# Binder substitutions against a CheW-like protein

The target is a CheW-like domain-containing protein from Pseudomonadota.

Target sequence: MAQASPATRELKCLVLPMSGRALIVPNVAVAEIVTQQDVTQQSNAPDWLLGTGTWRGLEIPLIAFDRLCGERDAAPERTGRFVVMYGLEGEGAPPFYGVRIDALPRTETVDPQKLRPAEGSPHDSPLVAARASVGDRECLVPAFGRLGHELTRHIGRRA

Starting binder: SPIKKELLDFLLKLVERYGMLEKAVKVVADMFGKDPKKVKKVLEEALEKGMSVEEVAKELEKLR

In silico complex, binder last:
């Protein structure tokens, strides 16, 4: 039986462990993995915006993406592991932001054609673009544009 | 696919803001199963002309 051409349709990703499902992002979206990052909490911020931290001389927002997805977590420490991501918005937005993780990321290669859109699911945040099953774990692809816009609303227009 | 559109939009912004063209070209070429040299030309044109993500995706799918 003929198969579809074995195209090189691949996306090299990092799976970012968090509460509940994992986040999955292209490798190139990640600037650094930081195993000990101090968090300065902010008043009146939504629960997913943990606060800010200093990274390479920059003040960057630090977020709990699992809370955006409605998950409960058990590790509200003032120090944590983060993956520093390149910021997705243009002018006025933070150039970098940190996503809290529960453990070190793992490299995975996914077929982008097998990603399932999150649109219309009441369970998923509008800041989730897609879902993928990787092994036995369901992974979430962030809506990078929408996430960047949301961060700008809370952080990036101060100057 | 809206997922490919989202990822492509992310990659175009990565190039636009951080100048990571060669890395983005490799990722896009792998994602679409296309020749990196031809992908690079499409991405360069897209950034120069301000093409929409939909237009860029269409051009990428046309590549041999």

All structures and binding effects here are computed rather than measured.

## 1. I3->L and E6->Q

The likely effect of I3->L with E6->Q is weaker binding. In the binder's first helix, position 3 trades target P117 for V141, keeping L115 and A130. Q6 only grazes target A129 and loses glutamate's hydrogen bond to the F144 backbone. Either substitution could be responsible, and the starting design remains the incumbent.

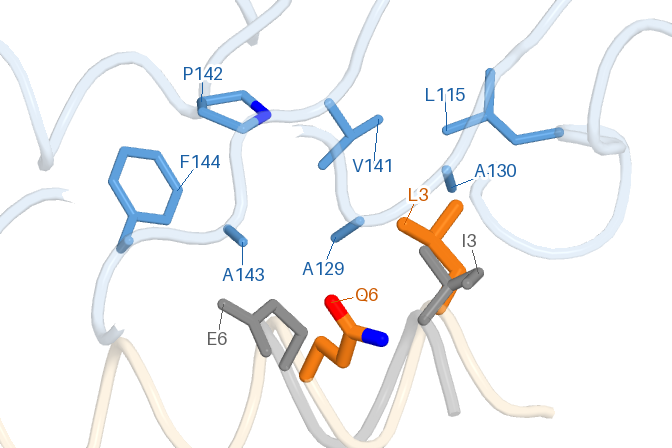
I3->L and E6->Q, with old side chains gray, new ones orange, and target residues, including L115, A129 and F144, blue. Here and below, any dashes link polar atoms that lie close in one sampled model; the text counts only contacts that most of the models share.

## 2. K4->R

According to the prediction, the K4->R candidate binds about as well as the incumbent, which stays. Both side chains put a positive charge near target R9, so any repulsion presumably persists.

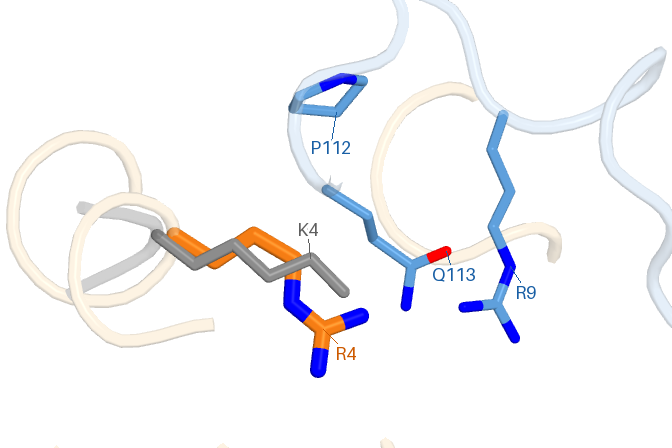
K4->R beside target R9.

## 3. K23->F and F32->Y

The predicted change for K23->F with F32->Y is a large decrease in binding. The binder docks differently: position 23, in its second helix, leaves target V28 for A130 and V141, while position 32 loses its faint contact with R9. The new ring may favor another hydrophobic patch, but neither substitution is isolated.

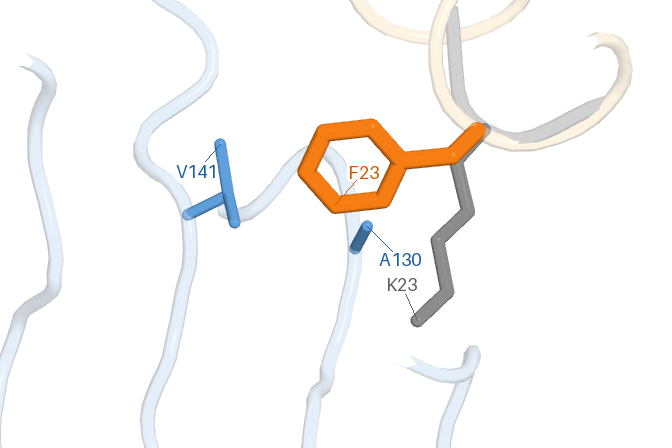
K23->F near target A130 and V141, with the old binder laid onto the new pose.

## 4. F10->V and Y18->V

With F10->V and Y18->V, the modelled grip is about as tight as before. V10 keeps target L88 and F144 but gives up P26, V28 and A29. V18 keeps Y86, losing F96 and the hydrogen bonds to the G87 and P95 backbone. New packing by binder L14 and R17 may compensate for the missing rings. The incumbent stays.

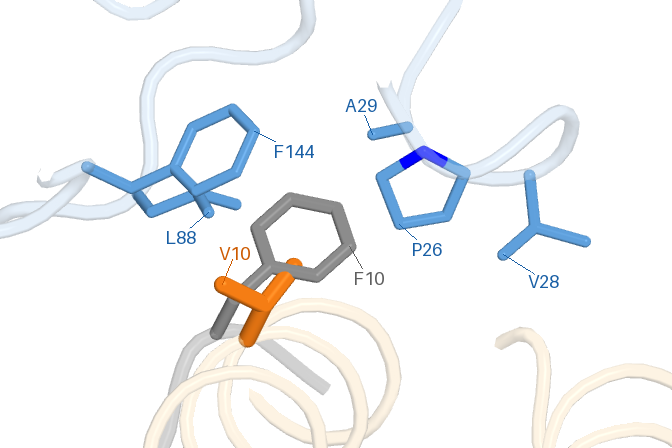
F10->V among target P26, V28, A29, L88 and F144.

## 5. L7->V and L14->D

Put simply, L7->V with L14->D is expected to make the binder stick far less tightly. No reliable binding arrangement emerges. In the incumbent, L7 rests on target P26 and L14 on V28 and Y86, so the pair shortens one hydrophobic contact and puts a charge at the other.

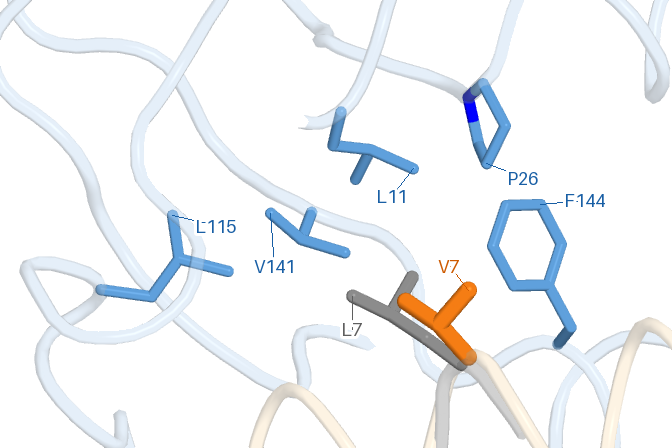
L7->V near target L11 and P26, with the candidate laid onto the incumbent's pose.

## 6. L14->D

On its own, L14->D makes the binder bind much worse in the model. Again there is no dependable pose. Aspartate probably pays heavily to shed water against target V28 and Y86. This substitution suffices to explain the previous result, leaving the effect of L7->V unknown.

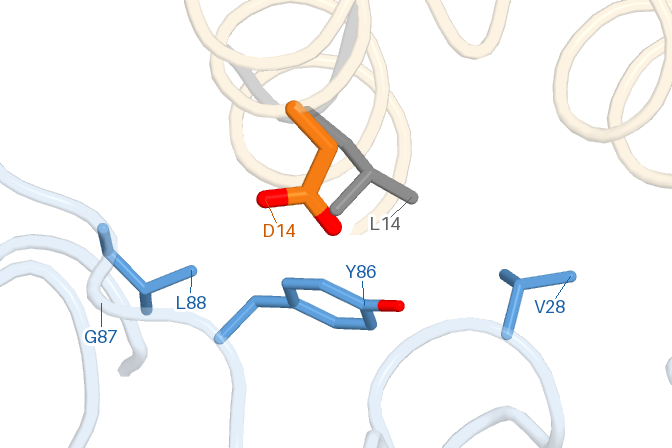
L14->D near target V28 and Y86, with the candidate laid onto the incumbent's pose.

## 7. R17->A

R17->A is likely to weaken binding greatly. From the first helix, arginine hydrogen-bonds to the backbone of target loop residues E89 and A93. Alanine holds no lasting contact, and binder F10, Y18 and M31 also lose interactions, suggesting that arginine steadies the wider interface.

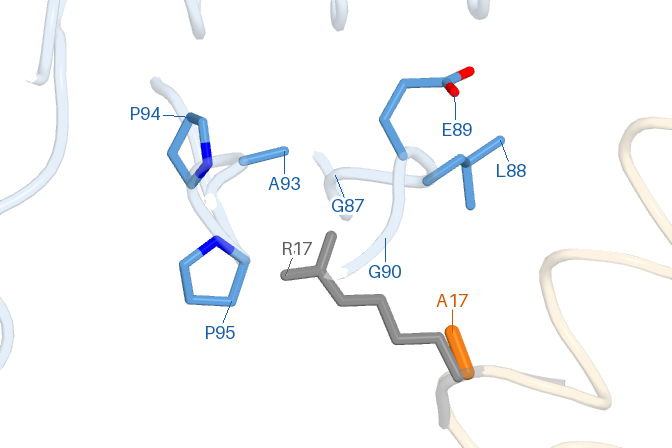
R17->A at the target loop containing E89 and A93.

## 8. Y18->P

The prediction has Y18->P binding worse than the incumbent. Tyrosine's packing on target Y86 and F96 and its hydrogen bonds to G87 and P95 give way to a glancing contact with E89. Since valine was tolerated here alongside F10->V, the cause may be lost Y86 packing or proline's disturbance of the helix end.

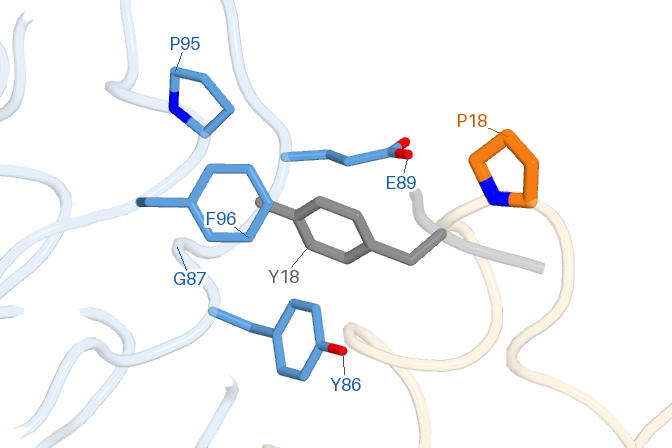
Y18->P near target Y86, E89 and F96.

## 9. R17->I

For R17->I, the computed change is a steep drop in binding. The model finds no convincing placement. Isoleucine is bulkier than alanine but likewise has no side-chain donor for the target's E89 and A93 backbone, so bulk seems a poor replacement for hydrogen bonds.

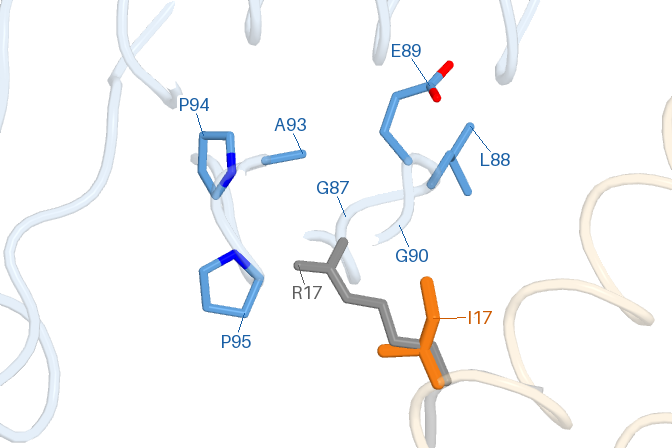
R17->I near target E89 and A93, with the candidate laid onto the incumbent's pose.

## 10. V27->Q

The V27->Q candidate's predicted grip is looser than before. In the second helix, glutamine still packs on target V28 and adds a hydrogen bond to the K12 backbone, while binder Y18 loses target F96. These contacts do not clearly explain the decline; an added hydrogen bond need not be a net gain.

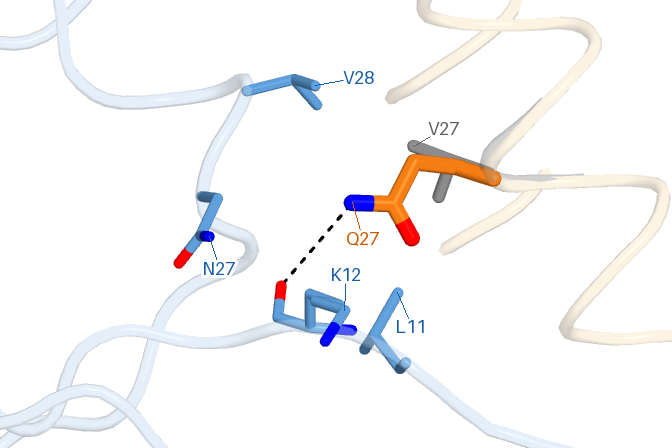
V27->Q beside target K12 and V28.

## 11. Y18->H and D30->G

In short, Y18->H with D30->G is predicted to make the binder stick more tightly. Histidine keeps target Y86, F96 and the G87 hydrogen bond, and packs on P95 instead of bonding to it. Binder R17 gains packing on target L88 and E89 and a bond to the P94 backbone, perhaps because the smaller ring lets it settle. G30 retains the backbone pairing with target E10 but loses that with R9. Neither substitution can take sole credit, and both enter the new incumbent.

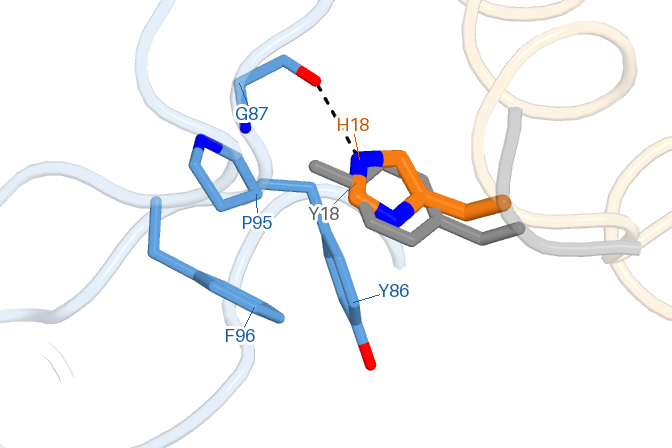
Y18->H among target Y86, G87, P95 and F96.

## 12. P2->F and F10->Y

The model has P2->F with F10->Y making the binder bind worse. Position 2 lies against target P117 either way. Y10 gains a hydrogen bond to the target's Y86 backbone but loses P26, and binder L14 loses target L88. The hydroxyl may disturb this hydrophobic patch, though F2 could also contribute.

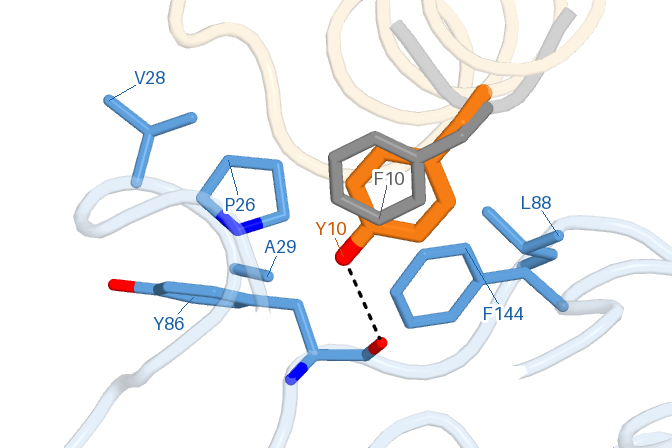
F10->Y among target P26, Y86, L88 and F144.

## 13. R17->Q and K23->F

The expected effect of R17->Q with K23->F is much weaker binding. No trustworthy pose results. The incumbent's R17 bonds to the backbone of target G87, E89, A93 and P94, a network that shorter, neutral glutamine probably cannot reproduce. However, F23 replaces a lysine resting on target V28 and also appeared in the third candidate, so blame is uncertain.

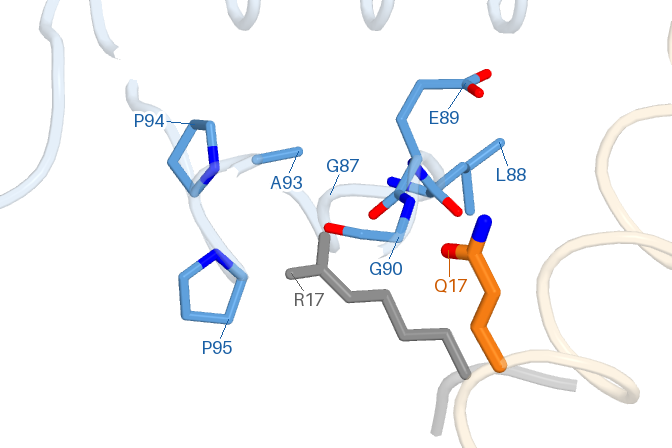
R17->Q near target G87, E89, A93 and P94, with the candidate laid onto the incumbent's pose.

## 14. L7->K

According to the model, L7->K binds far worse than the incumbent. The binder finds no credible position. Leucine packs on target P26, with L11 and V141 nearby, and lysine would probably bury a charge in those nonpolar surroundings.

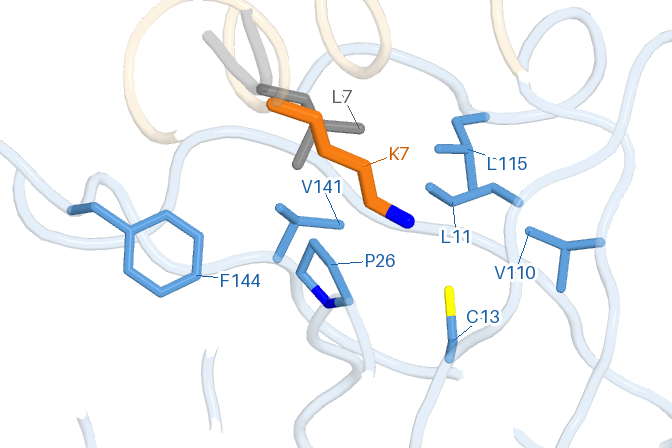
L7->K near target L11, P26 and V141, with the candidate laid onto the incumbent's pose.

## 15. I3->V

The predicted change for I3->V is an increase in binding. Valine keeps target L115 and A130 and restores contact with P117, even as binder E6 loses target A143 and its F144 hydrogen bond. A smaller branched side chain may seat this end of the helix better. This candidate becomes the incumbent.

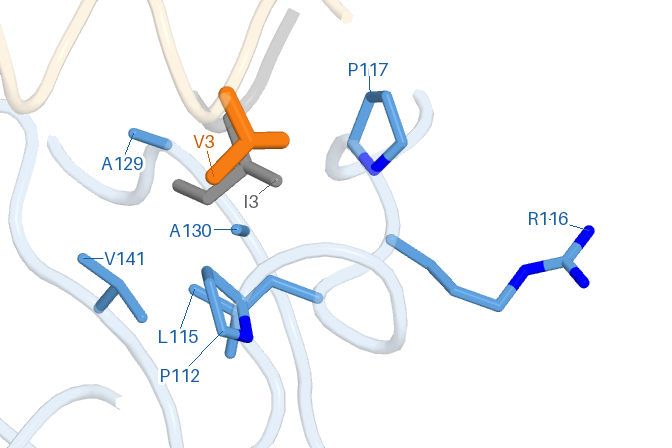
I3->V among target L115, P117 and A130.

## 16. R17->L and M31->I

With R17->L and M31->I, the computed grip is far looser. Leucine packs on target L88 and E89 but makes none of arginine's hydrogen bonds, and binder H18 loses target P95. I31 keeps target P112 but loses the backbone pairing with E10. Earlier results point to arginine's removal, although I31 may add to the cost.

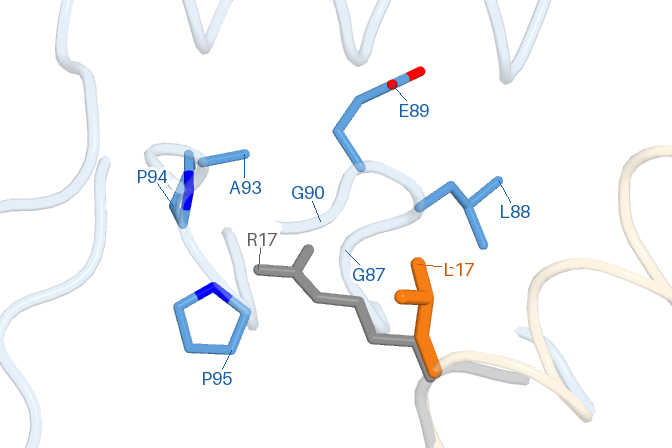
R17->L at the target loop containing G87, E89, A93 and P94.

## What the predictions favor

The best design is candidate 15, carrying I3->V, Y18->H and D30->G. It has a confidently modelled interface and is predicted to bind far better than the starting design.

Final binder: SPVKKELLDFLLKLVERHGMLEKAVKVVAGMFGKDPKKVKKVLEEALEKGMSVEEVAKELEKLR

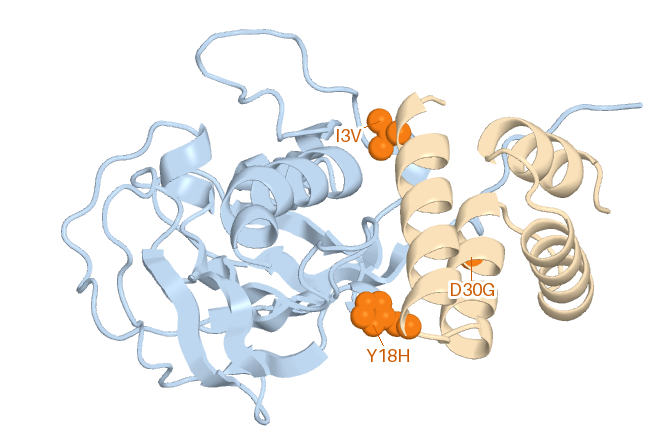
The final complex, with the target pale blue, the binder pale orange and the substituted side chains as orange spheres.

The predictions most consistently favor arginine at binder position 17, hydrogen-bonding to the backbone of the target loop from G87 to P94. Every candidate lacking it fares much worse. Beside it, histidine at 18 fits against target Y86, P95 and F96, though it was only introduced together with glycine at 30.

Along the binder's first helix, the target appears to want nonpolar side chains: compact valine at 3 against L115, P117 and A130, leucine at 7 near P26, and leucine at 14 against V28, Y86 and L88. Phenylalanine at 10 covers target L88 and F144, although valine is tolerated in combination. The second helix contributes K23 and V27 against target V28, and backbone pairing from positions 30 and 31 to target E10.

The predictions argue against lysine at binder position 7, aspartate at 14, proline at 18 and glutamine at 27, and, less certainly, against phenylalanine at 23 and tyrosine at 10.